Reading a minibinder's interface with an NAD(+) diphosphatase

The starting design is a helical minibinder of 85 residues that rests its fourth helix and its C-terminal tail against an NAD(+) diphosphatase from Alphaproteobacteria. All structures and binding effects here are computed predictions, not laboratory measurements.

Target sequence: MNHLPPLAFCLSPLDRADEIRRDAVALKALEKHTSAQAVLFLRGDPALDGNALLRWPYSKTVNMTQAADPILLGLENGAPLYAVDLLPDAETPGLPEFTDTRSAGMRVSVEESGILAQARSLIEWRRKHRFCSNCGAETQQTEAGRKRTCPDCETEHFPRIDPVAIMLVVKDDWCLLGRQESWPERMWSALAGFIEPGETIADACAREIREEAGIQCDPSTAEIVCDQPWPFPSSLMIGLIIEAVTVGITIDEYEMEAVRWFSRDEVQEMLSGTHNEVDLPPKIAIARRLLEVWAARG

Starting binder: MSERELFAHLYDIARRLGGNERIDLDEYLDAIRRGLDDDGIDYDEDDLRQIFRDMDEGYDDNGRISMDEMWVYLWFYAFGPDNFV

A model of the two together, with the target as the first chain:
């Protein structure tokens, strides 16, 4: 575990600036900080500078008529960093090129990808939560983008994080992988599903595996291996290894095309790219990390 | 053409070619140029090179990648963020 690099979308180095978020005067003053910077987005995609998010002086963005209210991401070396989301039809001369967020997440450093994940999730959340779910009035951005408040009923709205269990089911030197019909024919991955209300992480693990593959697992053996923010739009992937009690597969054909046991030796071939039948997702995917961890234990 | 539209064309080409043998940048460019030319798609050479670098870094970062790995990578780009993989 200690020898593997962090997954993408983790480890944002920003001070989230909690202590000033409720002080509207201090927030407004912060926008005038001489070292304030902005990262730019267009239609959910960032501008890059090599292996980092492009930073403009924030003052360069304040007069742009085609930008939404800025979102304070946090402090970077004591100076504020804002996400500036351009309106979808922005055509201001001098705009940089924008890179798809999925590509950006694979290309930038881990810390930069953590900033990207925060920004993307907040932008997407704001775009989809303009109106109060309690009374229907248009909400107002508060706390510099960390909260939205309804002016009519005073309901407060917070960014959503949707937990997902993704699990490598194991028995002795074998692990369980599955695939869906829509995936590239050779692509296999770990089983996964949303954690439902009222479940623990381990309960969700056992339920998903039973539903999709007909395999019973012992929830007390569930081991959380790693987690990963997944800003599409805002999941938290929780990666686990869990022991199977039964080994007979009964596929839920509505959800899965195939589910199969693979040996540790086969997984090592998959990870090295030499397996004759199976290709795995790239390194950004948490399922690959689960396989790396498990295969190394043998 | 947009990066997303180019990726869709590359996805189709990688799927048609297939293959588990890893190839280098020159072999990749030869195959991809031929596929794009056959499909009548204009492209920027620098974009193709950047995409190869991104894919290579997404796997072993050793200057070689297979068409099957490319197909998986490009699918992940197009569909994977909404799927739990």
């Amino acid at each position: 575990m200690n020898h593997l690099p962090p997954l993408a979308f983790c480890l944002s180095p920003l001070d989230r600036a909690d202590e000033i978020r409720r002080d509207a005067v201090a927030l407004k003053a912060l926008e005038k900080h001489t070292s304030a910077q902005a990262v730019l987005f267009l239609r959910g995609d960032p501008a890059l500078d090599g292996n980092a998010l492009l930073r403009w002086p924030y003052s360069k963005t304040v007069n742009m008529t085609q930008a939404a209210d800025p979102i304070l991401l946090g402090l970077e070396n004591g100076a504020p960093l804002y996400a500036v989301d351009l309106l979808p039809d922005a055509e201001t001369p001098g705009l940089p090129e924008f890179t798809d967020t999925r590509s950006a997440g694979m290309r930038v450093s881990v810390e930069e990808s953590g900033i990207l994940a925060q920004a993307r999730s907040l932008i997407e959340w704001r775009r989809k939560h303009r109106f109060c779910s309690n009374c229907g009035a248009e909400t107002q951005q508060t706390e510099a983008g960390r909260k939205r408040t309804c002016p009519d009923c005073e309901t407060e709205h917070f960014p959503r994080i949707d937990p997902v269990a993704i699990m490598l089911v194991v028995k002795d030197d074998w692990c369980l992988l599955g695939r869906q019909e829509s995936w590239p024919e050779r692509m296999w991955s770990a089983l996964a599903g949303f954690i439902e209300p009222g479940e623990t992480i381990a309960d969700a693990c056992a339920r998903e595996i039973r539903e999709e593959a007909g395999i019973q697992c012992d929830p007390s053996t569930a081991e959380i291996v790693c987690d990963q923010p997944w800003p599409f739009p805002s999941s938290l992937m929780i990666g686990l290894i869990i022991e199977a009690v039964t080994v007979g597969i009964t596929i839920d054909e509505y959800e899965m095309e195939a589910v199969r046991w693979f040996s540790r030796d086969e997984v090592q071939e998959m990870l090295s790219g030499t397996h004759n039948e199976v290709d795995l997702p790239p390194k950004i995917a948490i399922a690959r990390r689960l396989l790396e961890v498990w295969a190394a234990r043998g | 053409m947009s990066e997303r539209e180019l990726f869709a064309h590359l996805y189709d080409i990688a799927r048609r070619l297939g293959g588990n043998e890893r190839i280098d940048l020159d072999e990749y460019l030869d195959a991809i140029r031929r596929g794009l030319d056959d499909d009548g798609i204009d492209y920027d050479e620098d974009d193709l090179r950047q995409i190869f670098r991104d894919m290579d870094e997404g796997y072993d970062d050793n200057g070689r990648i297979s068409m099957d790995e490319m197909w998986v990578y490009l699918w992940f780009y197009a569909f994977g963020p909404d799927n739990f993989v």

From the binder's fourth helix, Y73 and F76 lean on target M106, F76 also reaches target W230 and I284, W75 lies on target M187, and Y77 meets target D100 and R102. In the tail, P81 sits against target R102 and F232, F84 nestles among target V164, A192, F194 and M237, and V85 touches target W183 and S189. Each design is compared with the template, meaning the best design so far.

Introducing Y73F/P81I is predicted to raise binding. Without its hydroxyl, F73 keeps target M106 and adds P282. I81 retains proline's contacts and also packs against target W230, while binder E3 picks up target S103 and R107. Better nonpolar packing may explain the gain, though neither mutation can be credited alone. Both enter the template.

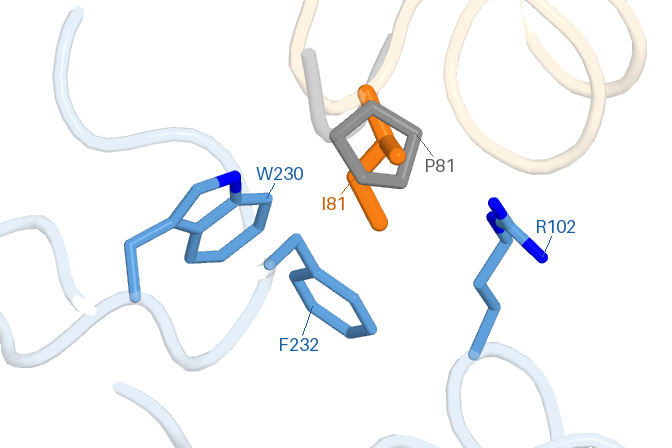
P81I beside target R102, W230 and F232, with the old side chain gray, the new one orange and target residues blue. Each close-up shows one of several predicted models, with close polar atoms joined by dashes; some don't hold up in repeat predictions, and the text doesn't count them.

With D82L/V85Y, the binder is expected to be looser than the template. Beforehand, binder D82 only grazes target F232, and V85 has no stable partner in this template's model. The mutant cannot be placed reliably on the target, so contacts do not explain the loss. Neither mutation is kept.

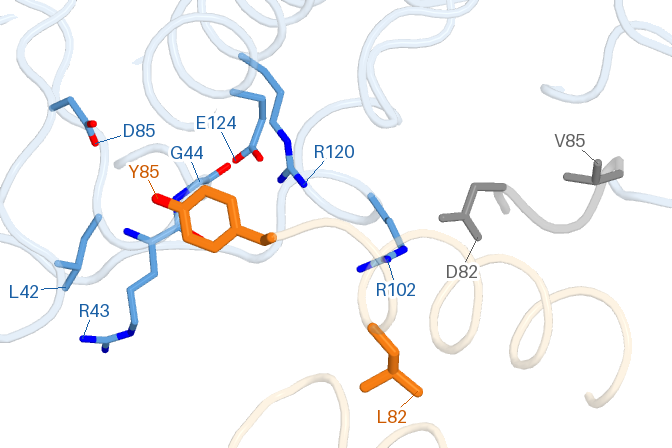
D82L/V85Y laid onto the earlier pose, with target L42, R43, G44, D85, R102, R120 and E124.

Under D68N, the modelled interface becomes stronger. D68, on the fourth helix, forms a salt bridge with target R186 but also sits near the negative charge of target D279. Neutral asparagine only brushes both. Relief from repulsion seems to be worth more here than the salt bridge, and N68 joins the template.

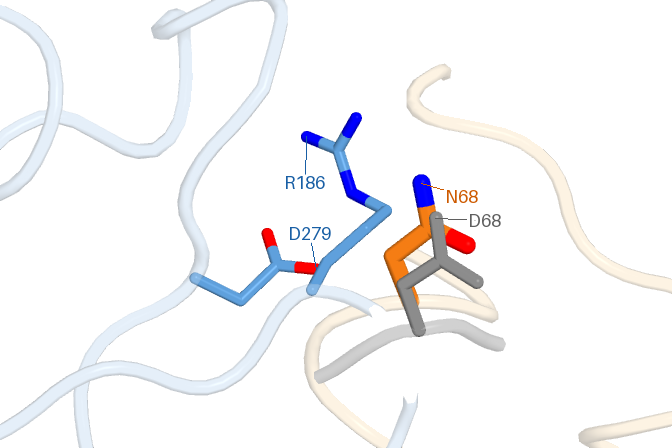
D68N with target R186 and D279.

Evaluating Y11F/G58I suggests much poorer predicted binding. Y11, on the first helix, has no consistent contact, whereas G58, on the third, shares a backbone hydrogen bond with target K283. The mutant has no reliable pose. A branched side chain may crowd this close approach of two backbones, but that is an inference. The template stays.

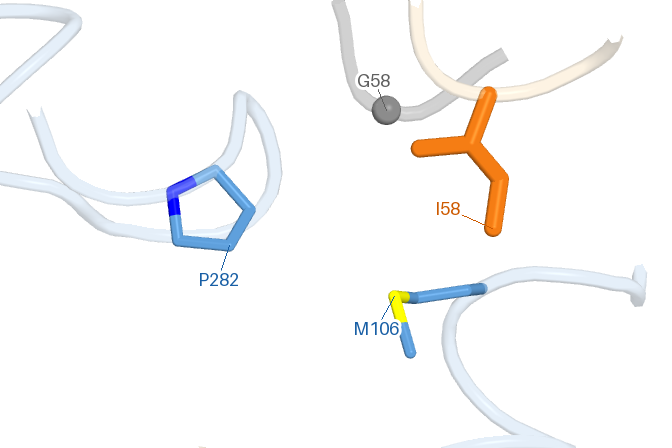
G58I with target M106 and P282.

After A78G/N83M, predicted affinity is about level with the template. Binder position 78, on the fourth helix, skims target R102 with or without its methyl group. In the tail, M83 trades a hydrogen bond to target W183 for glancing contacts with target Q180, S182 and W183. That bond appears dispensable, but the pair is not adopted.

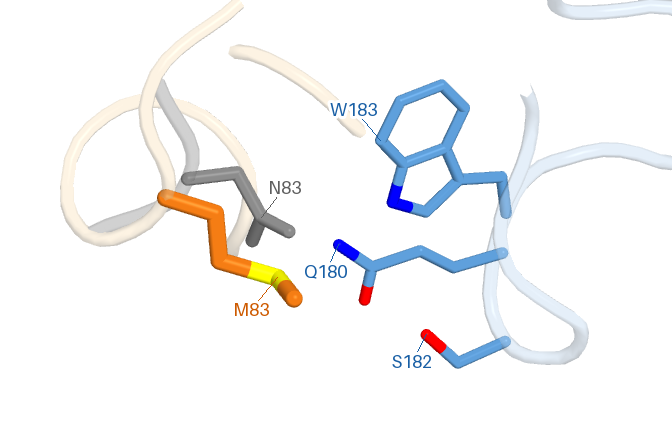
N83M with target Q180, S182 and W183.

Once G58N/V72I/V85R is introduced, the computed interaction persists at about the same strength. N58 keeps the backbone bond to target K283, touches P282 and hydrogen bonds to the backbone of I284. I72, on the fourth helix, adds target P184 to its contacts with M187 and D279. At the tail's tip, V85 in this template lies against target W183, M187, S189 and P281 and bonds to the backbone of I286, all of which R85 exchanges for target F194. Gains and losses may cancel, and the template is unchanged.

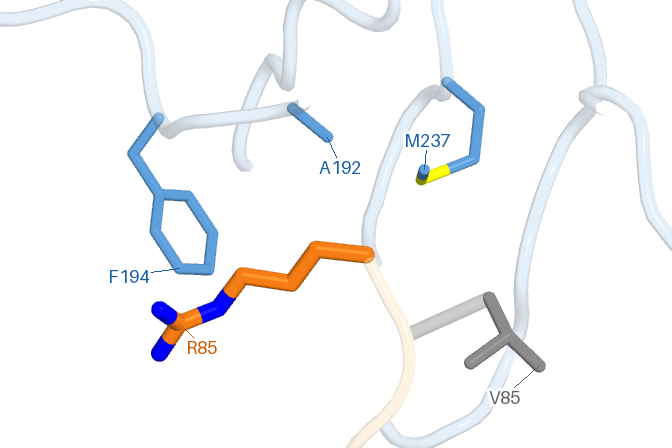
V85R with target A192, F194 and M237, the old binder laid onto the new pose.

Introducing F7L/G58I/F76M lowers predicted binding sharply. Binder position 7, on the first helix, hardly meets target S103 either way. I58 keeps its backbone bond and presses on target M106 and P282, while M76 holds target W230 but swaps I284 for P282. Nearby, binder Y59 loses its bond to target L280, and binder F73 loses target P282. Crowding at 58 or the missing ring at 76 could be responsible, and the design is dropped.

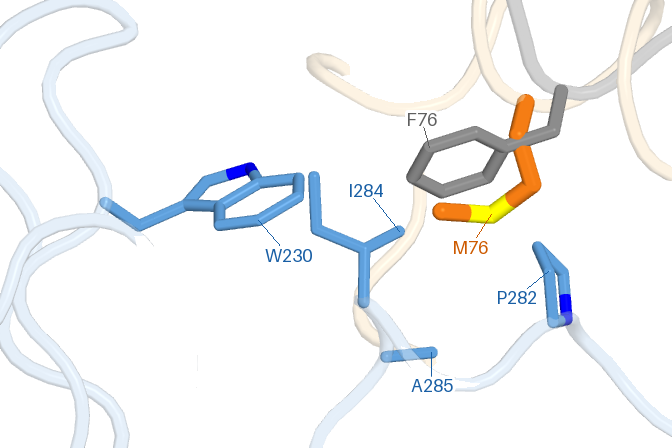
F76M with target W230, P282, I284 and A285.

With R22K/Y77F/I81P, the binder is expected to be on par with the template. Loop residue 22 loses a hydrogen bond to the backbone of target S272. F77 keeps tyrosine's packing on target R102, M106 and I284 but loses the backbone bond to R102, and P81 only brushes target R102 and W230. New contacts from binder E3 to target D100 may compensate. Isoleucine at 81 looks nonessential in this combination, though the template retains it.

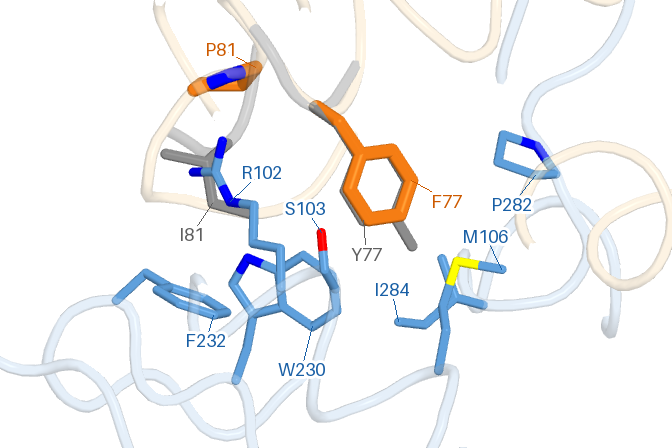
Y77F and I81P with target R102, S103, M106, W230, F232, P282 and I284.

Under N20D/Y59F, the modelled interface is neither clearly stronger nor weaker. Both positions lie in binder loops. D20 turns a faint contact with target R186 into a salt bridge. F59, lacking the hydroxyl, loses the bond to the backbone of target L280 and the packing on P281 and R288. One change may offset the other, and neither is carried forward.

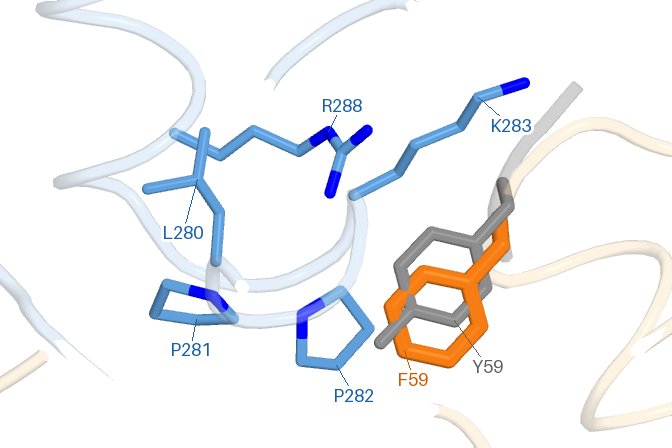
Y59F with target L280, P281, P282, K283 and R288.

Modelling Q50R suggests essentially unchanged binding. Q50, on the third helix, rests on target R107. Arginine puts a positive charge beside that positive residue, and binder D54 stops packing against it. The cost seems small, perhaps because long surface side chains can adjust. The template keeps glutamine.

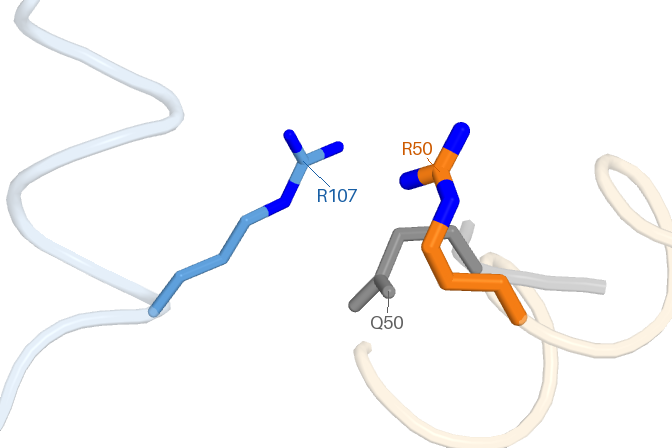
Q50R with target R107.

After D54E/G58Y, the binder shows a predicted loss in affinity. The longer E54, on the third helix, preserves the salt bridge to target R107 but no longer packs on M106 or R107. Y58 keeps its backbone bond, lies against target M106, K283 and I284, and hydrogen bonds to the backbone of M106. These additions may not repay the lost packing or the cost of fitting a ring where glycine was. Both mutations are left out.

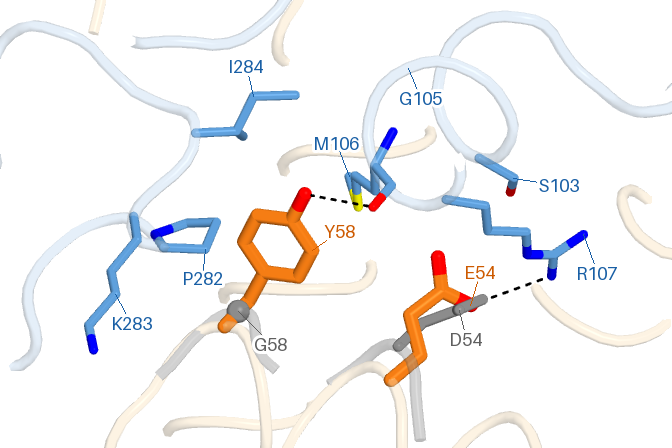
D54E/G58Y with target S103, G105, M106, R107, P282, K283 and I284.

Once Q50R/N83F is introduced, the computed interaction stays much the same. R50 again brings like charge to target R107, this time retaining glutamine's packing. F83 gives up the hydrogen bond to target W183 and settles on Q180. This tail position appears to accept polar and nonpolar residues alike, and the template stands.

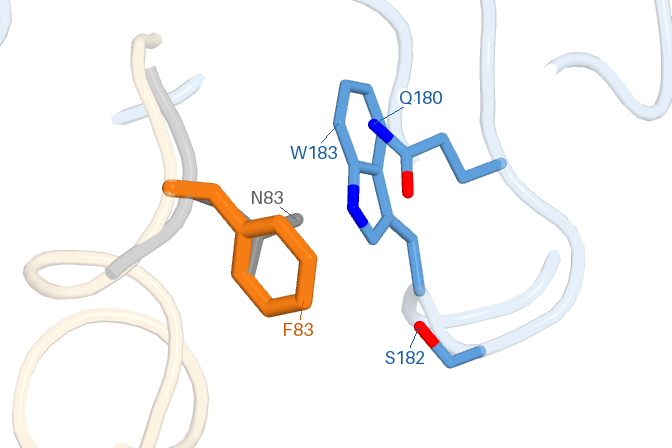
N83F with target Q180, S182 and W183.

Introducing N20T/V72Y is predicted to lower binding. Of asparagine's light contacts, T20 retains only target R186. Y72 keeps valine's partners, target M187 and D279, extends to L280 and P281, and bonds to the backbone of W188. The added contacts do not explain the loss, although a ring may be too bulky where valine and isoleucine fit. The pair is set aside.

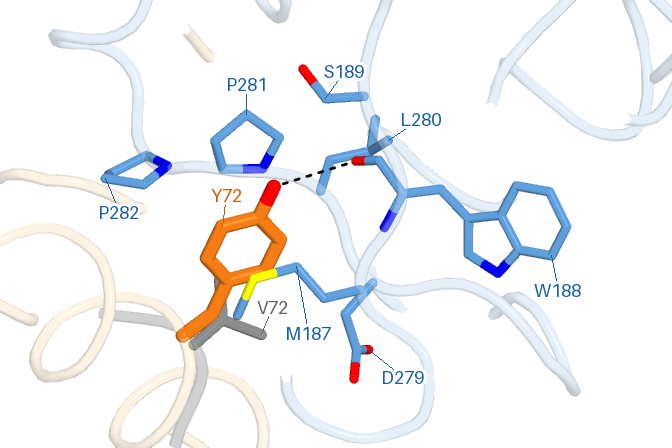
V72Y with target M187, W188, S189, D279, L280, P281 and P282.

With D60L/W71A/Y77M, the binder is expected to be far tighter than the template. In the loop after the third helix, L60 packs against target S272, which aspartate only grazed. On the fourth helix, A71 gives up most of tryptophan's contact with target P184 and E185. M77 keeps the backbone bond to target R102 and the packing on R102 and M106, exchanging I284 for S103. A flexible methionine, a removed charge or reduced bulk could each improve the fit, but the contacts do not single out a cause for so large a gain. All three enter the template.

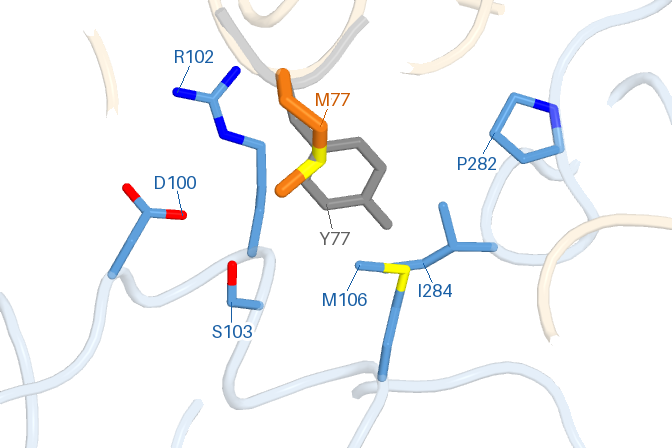
Y77M with target D100, R102, S103, M106, P282 and I284.

Under E3D/E69R/M77W, the modelled interface becomes far weaker. On the first helix, the shorter D3 still touches target D100 but loses the hydrogen bond to S103 and the salt bridge to R107. On the fourth, R69 replaces repulsion from target D279 with a salt bridge, and W77 moves from target S103 to I284. Binder V85 also loses its backbone bond to target I286. Lost reach at 3 or extra bulk at 77 may outweigh the new charge pair, and the template stays.

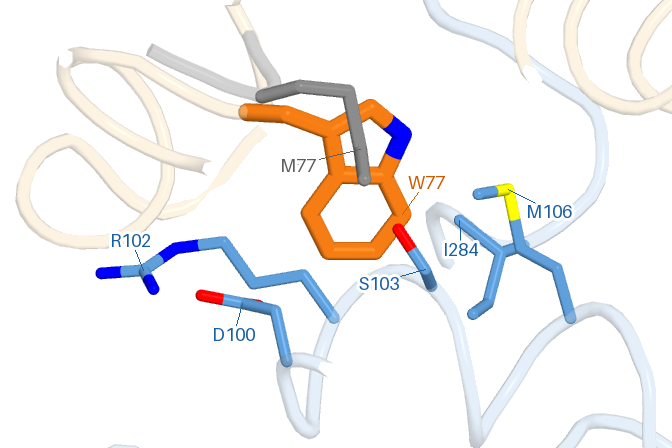
M77W with target D100, R102, S103, M106 and I284.

Modelling N20D/R22K/E69H suggests poorer binding. D20 converts a hydrogen bond with target R186 into a salt bridge, and K22 bonds to the backbone of target G273, which arginine only skimmed. H69 replaces repulsion from target D279 with a hydrogen bond and packing. These contacts look favorable and leave the loss unexplained. None of the mutations is kept.

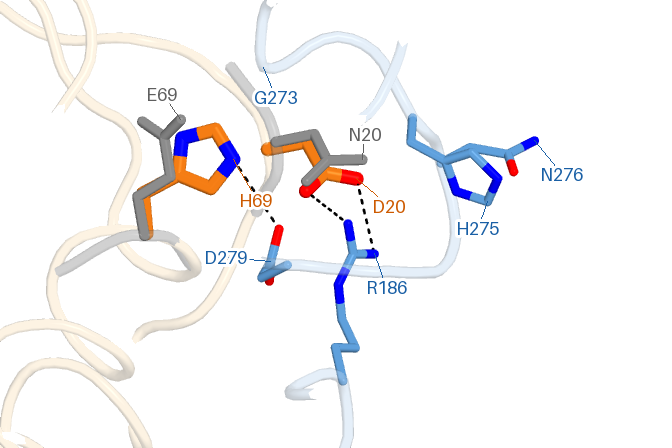
N20D and E69H with target R186, G273, H275, N276 and D279.

The best design overall carries D60L/D68N/W71A/Y73F/Y77M/P81I. It is predicted to bind far better than the start, and its interface is modelled with confidence.

Final binder: MSERELFAHLYDIARRLGGNERIDLDEYLDAIRRGLDDDGIDYDEDDLRQIFRDMDEGYLDNGRISMNEMAVFLWFMAFGIDNFV

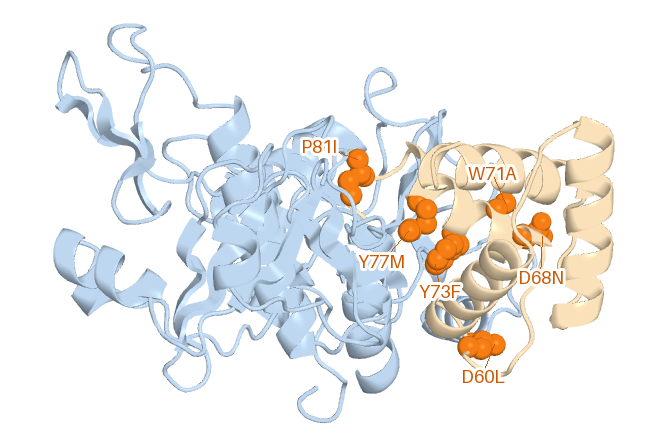
The whole final complex, with the target pale blue, the binder pale orange and side chains that differ from the start as orange spheres.

Against this target, the predictions favor a nonpolar face on the fourth helix and tail. Binder F73 and M77 cover target M106, F76 and I81 meet target W230, and V72, W75 and V85 gather around target M187, while F84 reaches target V164, F194 and M237. Polar contacts frame that face: binder E3 and D54 pair with target R107, G58 and Y59 hydrogen bond to the target loop around K283, and neutral N68 suits the spot near target R186 and D279 better than aspartate. Leucine at 60, alanine at 71 and methionine at 77 are favored as a set, and binder positions 50 and 83 tolerate variety.

The predictions lean against isoleucine or tyrosine at binder position 58, tyrosine at 72, losing the ring at 76, tryptophan at 77, a shortened acid at 3 and the D82L/V85Y pair, with the caution that each mutation appears only alongside others. They also give no reason to chase salt bridges for their own sake, since no design that adds one at binder position 20 or 69 improves on its template.